# Mutating a helical minibinder against a glycine cleavage system repressor

The starting design is a 67-residue minibinder whose first two helices, and the loop between them, lie across a β-sheet of its target, a bacterial glycine cleavage system transcriptional repressor.

Target sequence: MQHLVLTVIAPDQPGLVERVAQCIAAHGGNWLESRMSRMAGQFAGILRVAVPAEGYDELVEGLQGLADQGIRVLLAESGIEPSCNWKPIHLDLVGNDRPGIVRDITRLLAEHGVNLERLTTEVLPAPMSSEPLFHAEAVLAVPLTLPLEQLQQRLEALADDLMVELNFHSGE

Starting binder: SNEDEEEEEEEIRWFLQAFAELFPHYSEPDRDGIIELVRLIIAENEDNPAIVALGESILAMMEEMAS

Co-folded model of the target and the binder:
């Protein structure tokens, strides 16, 4: 899979996003992250697309052909490394406070080449219990090559050992 | 409301900064398109000094790189 970073600029018009999305889908591309807005009577968007290597050139040609419809698609030149050879995954964890939770989780992440991009921790009084609760929220940078199911199984096994509840979801 | 205006301003700022970050990586013909869009954004937001100041700063940087 290859990644493209696209900038889309067009006069605001009905069906514009649909036409871009159809072009991407027709060439086997997958629309990933995007941010789009209307400004100054123009539609502007920045999006990331994944495409198989054999479809790359045809997708690029198709996107550039949208200019005939007034849709200008700008491609970042080849000097941009794929900025996202990883994806954000959100981890939420709650359980009784005990030593070593963060150490054990971060050790497992490091063993799988997963970077910890953000970590927020707190210890809260439990409303109906005398025992404090440990709460952690994390954003993980998970390599695109890592089977997510495998990471999830390892984290769930660790959570069971630590006696904590773990939620593991994509950042969408 | 003020919240809607603040969100719109933040969205415009985000895109202006993103265009500035991506600008060196566009081909030369595509750079002209980004410059034109930034000029349109400035013109449409003449009543917002923060957007005008940011847009003009970014535009000056872009034109300097293009010359």
């Amino acid at each position: 899979m290859q990644h493209l970073v696209l900038t889309v600029i067009a006069p605001d018009q009905p069906g514009l996003v649909e036409r871009v999305a159809q072009c991407i889908a027709a060439h086997g591309g997958n629309w990933l992250e995007s941010r789009m807005s209307r400004m100054a009577g123009q539609f502007a968007g920045i999006l990331r697309v994944a495409v198989p290597a054999e479809g790359y050139d045809e997708l690029v040609e198709g996107l550039q052909g949208l200019a005939d419809q007034g849709i200008r698609v700008l491609l970042a030149e080849s000097g941009i490394e794929p900025s996202c050879n990883w994806k954000p995954i959100h981890l939420d964890l709650v359980g009784n406070d005990r030593p070593g939770i963060v150490r054990d989780i971060t050790r497992l992440l490091a063993e799988h080449g997963v970077n910890l991009e953000r970590l927020t921790t707190e210890v809260l009084p439990a409303p109906m219990s005398s025992e404090p609760l440990f709460h952690a929220e994390a954003v993980l940078a998970v390599p695109l090559t890592l089977p997510l199911e495998q990471l999830q199984q390892r984290l769930e096994a660790l959570a069971d050992d630590l006696m904590v509840e773990l939620n593991f979801h994509s950042g969408e | 409301s003020n919240e809607d205006e603040e969100e719109e301003e933040e969205e415009i700022r985000w895109f202006l900064q993103a265009f500035a970050e991506l600008f060196p990586h566009y081909s030369e013909p595509d750079r002209d398109g980004i410059i034109e869009l930034v000029r349109l954004i400035i013109a449409e937001n003449e009543d917002n000094p923060a957007i005008v100041a940011l847009g003009e700063s970014i535009l000056a940087m872009m034109e300097e790189m293009a010359s």

All structures and binding effects here are inferred by computation, not observed. Each mutant is compared with the parent sequence, the best design up to that point. Mutations always refer to the binder, and target residues are identified as such.

## The two helices on the sheet

In helix 1, Glu11 forms a salt bridge with target Arg35, and Phe19 rests on target Thr7 and Ile46. What does E11Q/F19W do?

Result: Predicted affinity is essentially unchanged, and the parent sequence stays. Gln11 hydrogen-bonds to target Arg35, while Trp19 hydrogen-bonds to target Thr7 and adds Met39 and Ala44. The larger ring may offset the lost charge pair.

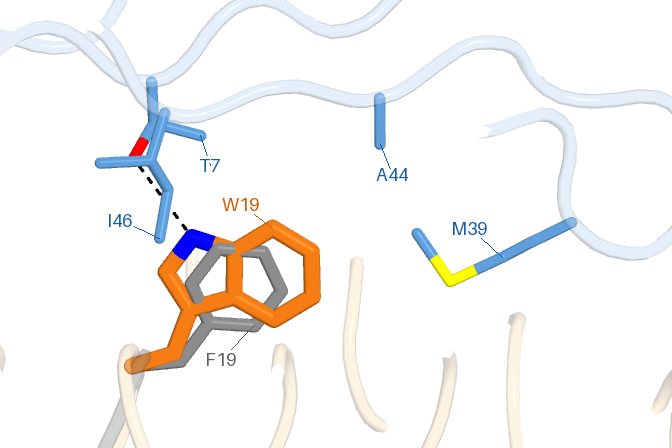
F19W beside target Thr7, Met39, Ala44 and Ile46, with the old side chain gray, the new one orange and target residues blue. Each close-up shows one of several predicted models, with close polar atoms joined by dashes; only those that persist from model to model count as bonds in the text.

In helix 2, Ile34 touches target Leu74 and Leu37 touches target Ile9. How does I34L/L37F compare?

Result: It is a better predicted binder and becomes the parent sequence. Leu34 keeps the same partner, whereas Phe37 extends to target Met39, Gln42 and Ala44. The ring's wider coverage is the likelier cause.

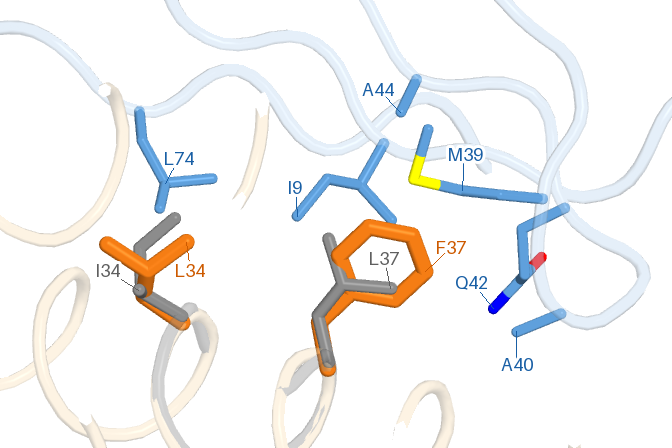
I34L/L37F with target Ile9, Met39, Gln42, Ala44 and Leu74.

Further along helix 2 in each direction, Gly33 grazes target Arg72 and Glu44 meets target Ala40. What follows from G33I/E44D?

Result: Predicted affinity rises, and both mutations are carried forward. Ile33 lies against target Arg72 and Leu74, plausibly filling space that glycine leaves empty, and Asp44 retains target Ala40. The binder shifts, giving up a backbone hydrogen bond between its His25 and target Glu77.

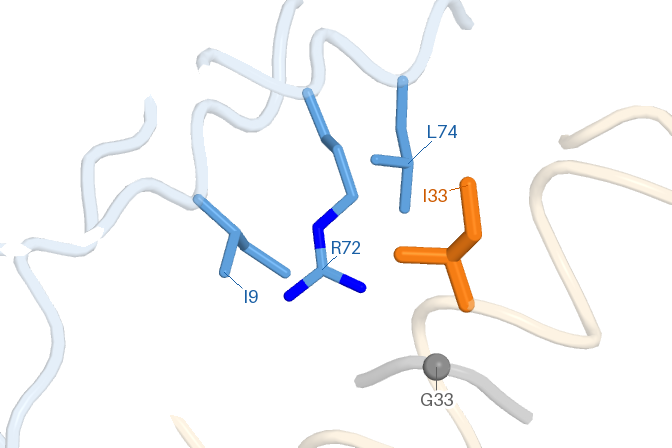
G33I near target Ile9, Arg72 and Leu74.

Phe37 now spans target Ile9, Met39, Gln42 and Ala44, and Ile41 touches target Met39. Where does F37I/I41Y rank?

Result: It ranks far lower. Ile37 reaches only target Ile9, and Tyr41 finds no new partner. The binder moves, and its Phe15 and Phe19 lose contacts, suggesting that the mismatch spreads to helix 1.

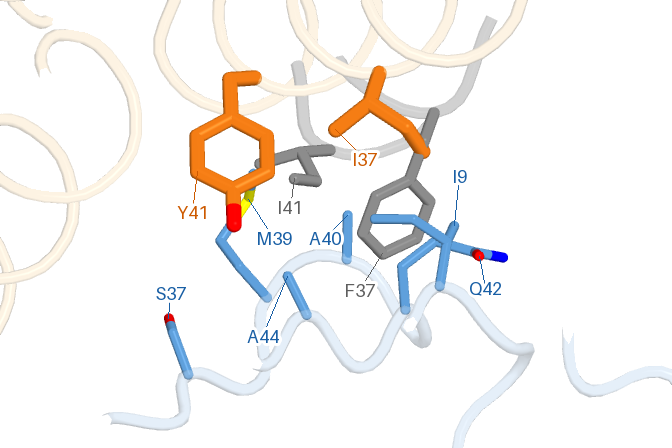
F37I/I41Y with target Ile9, Met39, Gln42 and Ala44.

## Helix 1, the loop and helix 2

Trp14 covers target Arg35 and Ile46, and Gln17 has no lasting contact. Tyr26, in the loop, hydrogen-bonds to target Thr7 and lies along target Leu74 to Ala76. How does W14K/Q17E/Y26T fare?

Result: Predicted affinity falls sharply. Lys14 brings positive charge close to target Arg35, Thr26 only brushes target Leu75, and Glu17 stays unengaged. Repulsion and lost aromatic packing could both contribute.

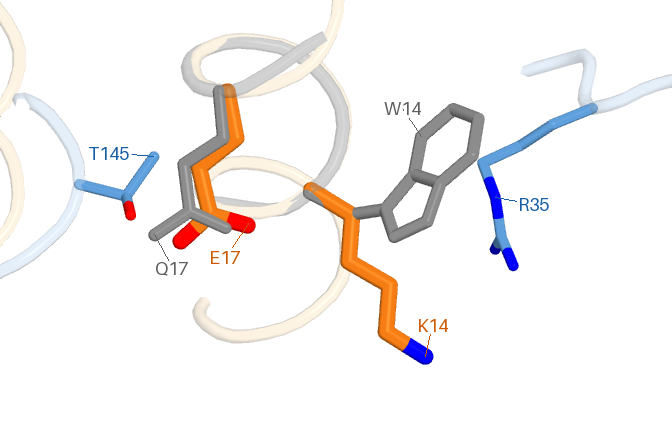
W14K/Q17E with target Arg35 and Thr145.

Glu6 makes no steady contact, and Leu34 sits on target Leu74. What is the effect of E6Y/L34Y?

Result: The mutant is disfavored by the calculation. Tyr6 finds no partner. Tyr34 hydrogen-bonds to target Thr7, but Tyr26 loses its bond to that residue and Asp30 loses its bond to the backbone of target Leu75. The new tyrosine seems to displace existing interactions.

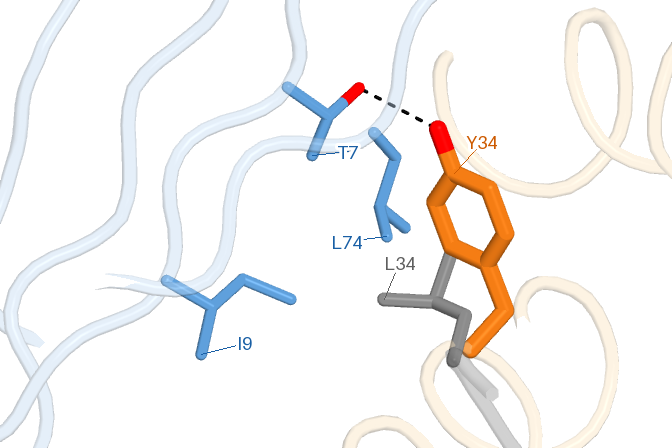
L34Y among target Thr7, Ile9 and Leu74.

Glu10 has no stable partner, while Ile41 touches target Met39. What happens with E10H/I41W?

Result: This is a much poorer predicted binder. His10 makes only glancing contact, and Trp41 trades target Met39 for Gln42 and Ala44. The binder repositions, gaining contacts elsewhere but pulling Phe15 off target Met39 and Phe19 off target Ile46. The indole may be too bulky here.

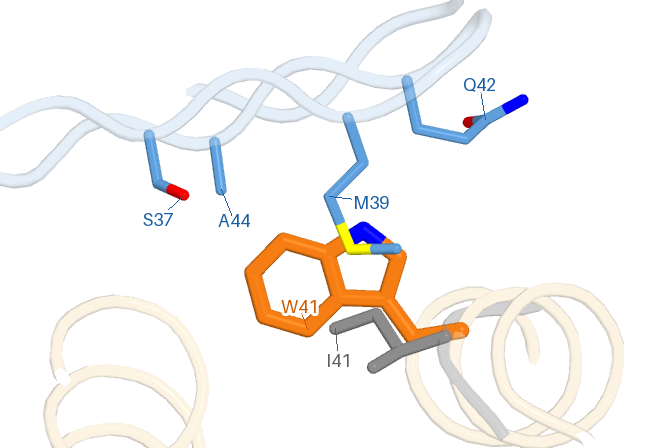
I41W with target Ser37, Met39, Gln42 and Ala44.

Phe19 contacts target Thr7 and Ile46, and Ile41 contacts target Met39. How does F19L/I41T compare?

Result: Predicted affinity decreases greatly. Leu19 scarcely reaches target Thr7, Thr41 loses steady contact, and Phe15 slides off target Arg35 to Ser37 as the binder resettles. Shrinking both side chains probably leaves the interface underfilled.

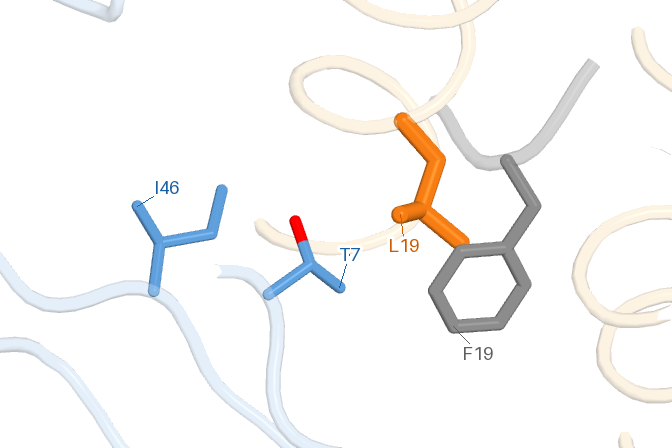
F19L near target Thr7 and Ile46.

## Around the target's arginines and strands

Glu11 pairs with target Arg35, and Ile33 leans on target Arg72 and Leu74. What does E11S/I33R do?

Result: It ranks lower. Ser11 hydrogen-bonds to target Ser37 but forfeits the salt bridge, and Arg33 leaves target Leu74 and sits close to the like-charged target Arg72. Both mutations appear to suit these positive sites less well.

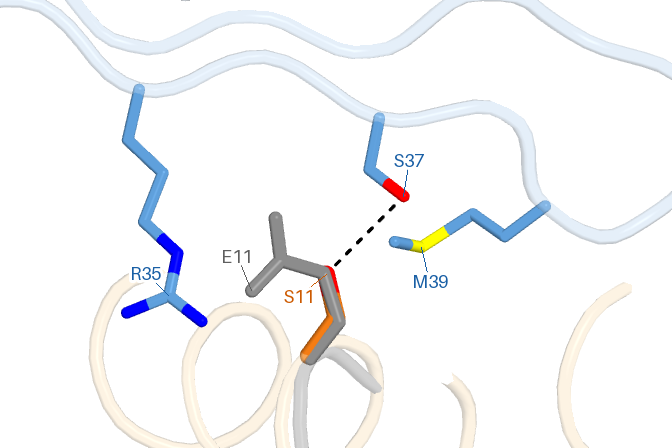
E11S with target Arg35, Ser37 and Met39.

Gln17 lacks a steady partner, and Tyr26 links target Thr7 with the strand from Leu74 to Ala76. How does Q17L/Y26K fare?

Result: The calculation strongly disfavors it. Leu17 remains unengaged. Lys26 hydrogen-bonds to the backbone of target Leu74 but loses target Thr7 and Ala76. Placing a charge on this largely nonpolar patch may cost more than the new bond returns.

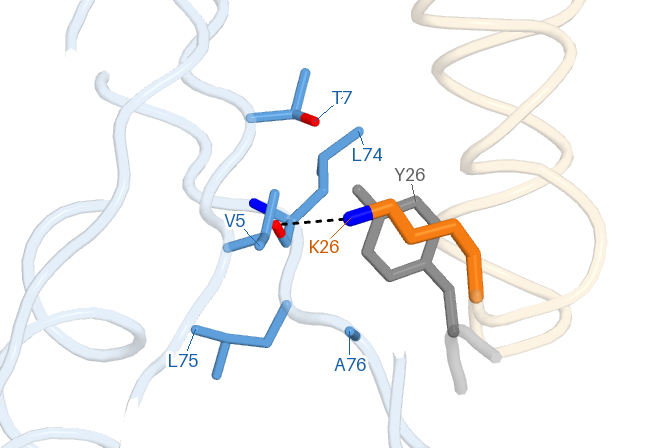
Y26K with target Thr7, Leu74, Leu75 and Ala76.

Glu6 has no steady contact, whereas Phe15 nestles among target Arg35, Met36, Ser37, Met39, Gly45 and Ile46. What follows from E6D/F15Y?

Result: Predicted affinity falls. Asp6 stays unengaged, while Tyr15 hydrogen-bonds to the backbone of target Arg35 and Met36 but loses Gly45 and Ile46. Accommodating the hydroxyl seems to draw the ring off its nonpolar seat.

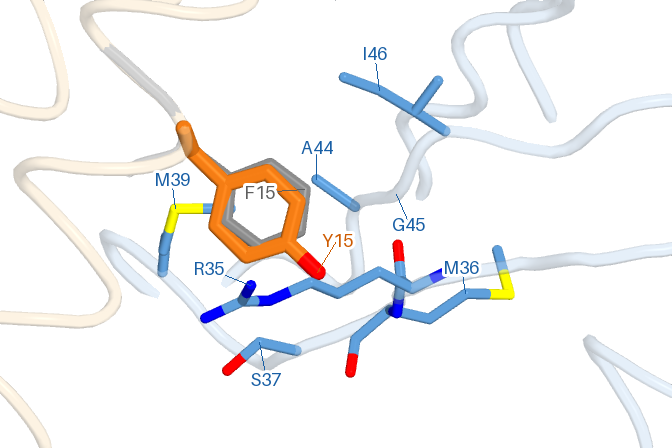
F15Y among target Arg35, Met36, Ser37, Met39, Gly45 and Ile46.

Glu21 skims target Pro82, and Tyr26 still bonds to target Thr7 while covering target Leu74 to Ala76. Where does E21R/Y26M rank?

Result: It ranks higher and becomes the parent sequence. Arg21 forms a salt bridge with target Glu117, and Met26 rests on target Leu74. With the binder shifted, His25 touches target Ala76 and regains its backbone bond to target Glu77. Tyrosine is therefore dispensable, perhaps because methionine stays nonpolar, though either mutation could drive the gain.

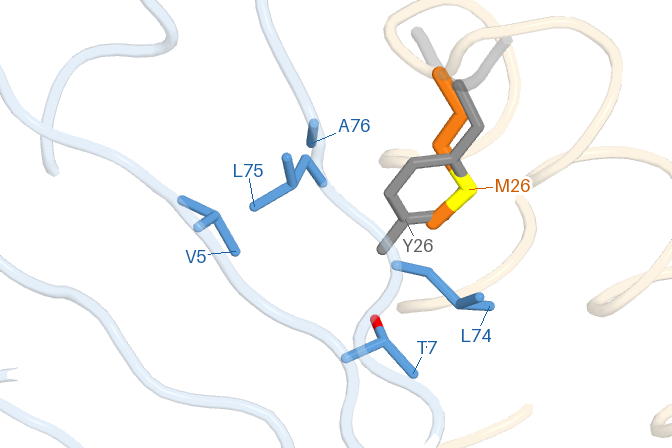
Y26M with target Thr7, Leu74, Leu75 and Ala76.

## The patch around target Met39 and its surroundings

Glu11 pairs with target Arg35, and Phe37 covers target Ile9, Met39, Gln42 and Ala44. What is the effect of E11Q/F37R?

Result: Predicted affinity drops steeply. Gln11 again replaces the salt bridge with a hydrogen bond. Arg37 hydrogen-bonds to target Gln42 but abandons Met39 and Ala44. Since E11Q was tolerated alongside F19W, the charge on this nonpolar patch is the stronger suspect.

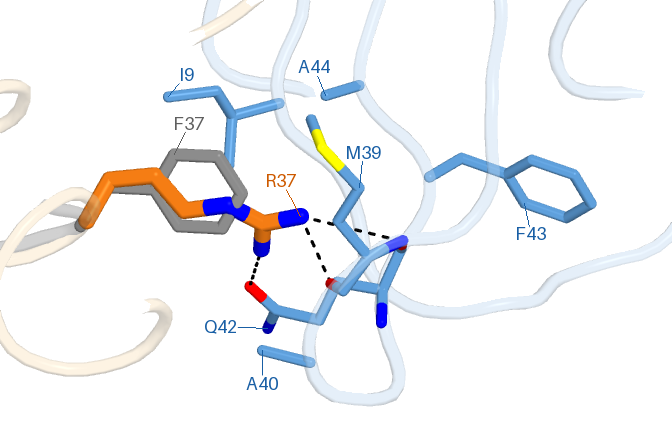
F37R with target Ile9, Met39, Gln42 and Ala44.

Ile12 only grazes target Met39, which Phe37 contacts along with target Ile9, Gln42 and Ala44. How does I12N/F37W compare?

Result: The mutant is a far poorer predicted binder. Trp37 exchanges target Met39 for Phe43, and Asn12 remains marginal. These modest contact changes do not explain so large a drop. The indole may fit badly, or asparagine may destabilize helix 1.

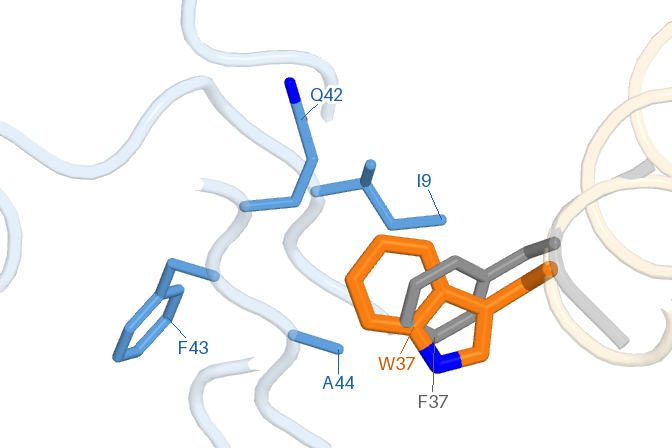
F37W with target Ile9, Gln42, Phe43 and Ala44.

Glu10 brushes target Arg118, Gln17 has no steady partner, and Phe19 sits on target Thr7 and Ile46. What happens with E10R/Q17N/F19W?

Result: Predicted affinity increases, making this the parent sequence. The binder shifts, Arg10 has no lasting contact, and Asn17 lightly touches target Leu119 and Thr121. Trp19 again hydrogen-bonds to target Thr7 and adds Met39 and Ala44. It is a plausible contributor, but its earlier appearance with E11Q brought no net gain, and no mutant isolates it.

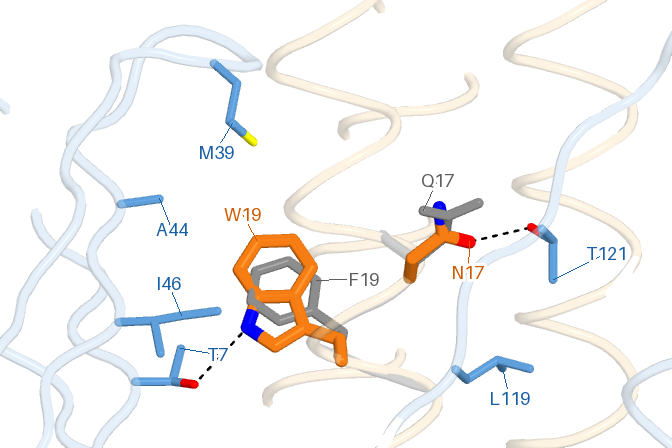
F19W and Q17N with target Thr7, Met39, Ala44, Ile46, Leu119 and Thr121.

## Across the three helices

Glu11 pairs with target Arg35, Leu34 touches target Leu74, and Leu54 in helix 3 grazes target Thr121. How does E11K/L34F/L54V fare?

Result: It ranks much lower. Lys11 bonds to target Ser37 instead, Phe34 gains no partner, and Val54 loses touch. The binder moves, and Met26 leaves target Ala76. Charge reversal near target Arg35 probably hurts, as may the bulk at position 34.

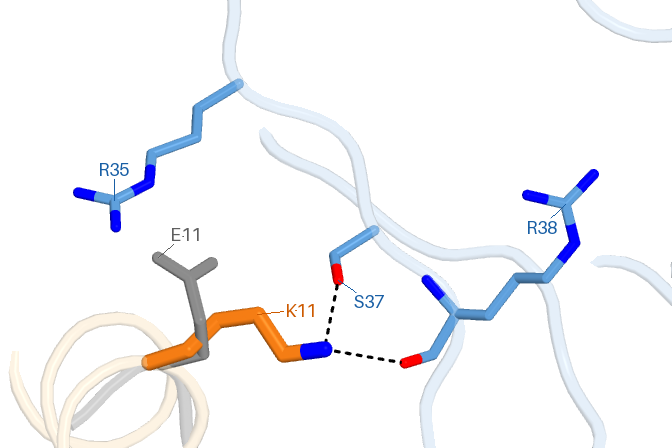
E11K with target Arg35, Ser37 and Arg38.

Phe15 spans target Arg35 to Ser37, Met39, Gly45 and Ile46, while Ser27 in the loop skims target Leu75. What does F15L/S27I do?

Result: Predicted affinity decreases. Ile27 reaches target Glu77, but Leu15 loses target Arg35 to Ser37, and in the altered pose Trp14 leaves target Ile46. Leucine appears too small to bridge both strands.

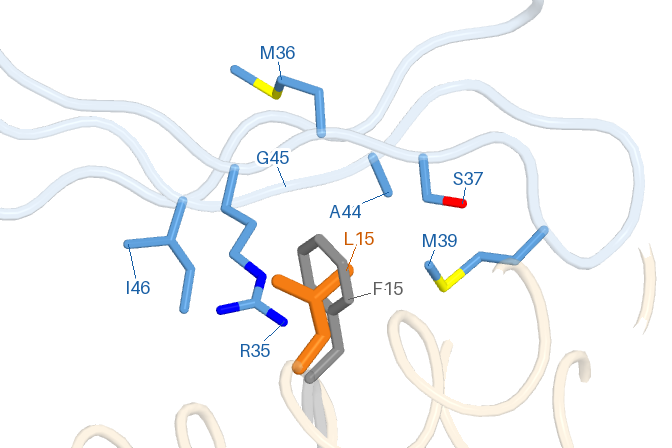
F15L among target Arg35, Met36, Ser37, Met39, Gly45 and Ile46.

Phe37 covers target Ile9, Met39, Gln42 and Ala44. In helix 3, Leu54 grazes target Thr121, and Met61 meets target Arg103 and Thr106. What follows from F37L/L54Q/M61L?

Result: The mutant is disfavored by the calculation. Leu37 retains only target Ile9, and Leu61 loses target Arg103. A new backbone hydrogen bond between Gln54 and target Thr121 apparently cannot make up for the reduced packing.

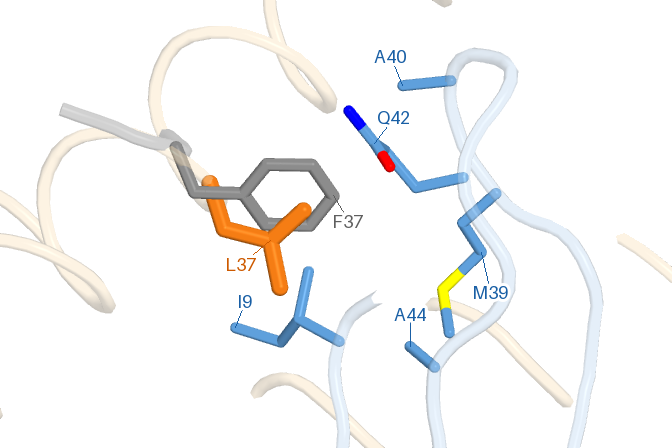
F37L with target Ile9, Met39, Gln42 and Ala44.

## The whole interface

The best design combines I34L/L37F, G33I/E44D, E21R/Y26M and E10R/Q17N/F19W. It ranks far higher than the starting design, and its interface is predicted with confidence.

Final binder: SNEDEEEEEREIRWFLNAWARLFPHMSEPDRDILIEFVRLIIADNEDNPAIVALGESILAMMEEMAS

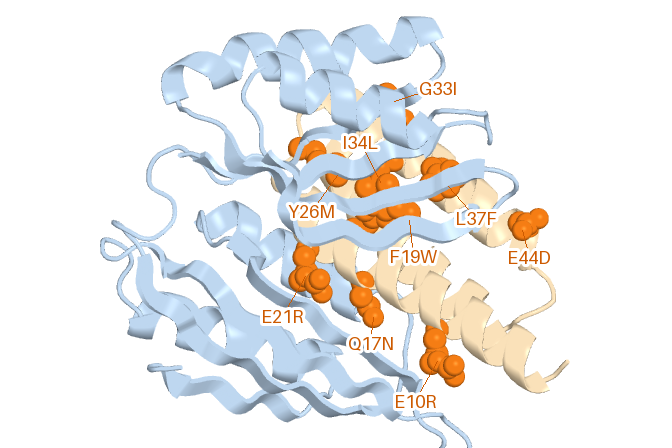
The final complex, with the target pale blue, the binder pale orange and side chains that differ from the start as orange spheres.

Because mutations came in groups, each positional preference is an inference. The predictions favor an aromatic core on the target's sheet: Trp14 over target Arg35 and Ile46, Phe15 bridging those strands, Trp19 or phenylalanine at target Thr7, and Phe37 across target Ile9, Met39, Gln42 and Ala44. Fit seems to matter more than size, since mutants with leucine or tyrosine at 15, or leucine, isoleucine, arginine or tryptophan at 37, all rank lower.

Around that core, the predictions favor moderately sized nonpolar side chains: Met26, Ile33 and Leu34 on target Leu74, and Ile41 on target Met39. At the rim, Glu11 pairs with target Arg35 and Glu64 with target Arg107, while Arg21 ends up against target Leu116 and Arg118 without its earlier salt bridge.

They disfavor positive charge beside target Arg35 or Arg72, charged side chains at binder positions 26 and 37, large rings at 34 and 41, and hydrogen bonds gained at the expense of nonpolar packing.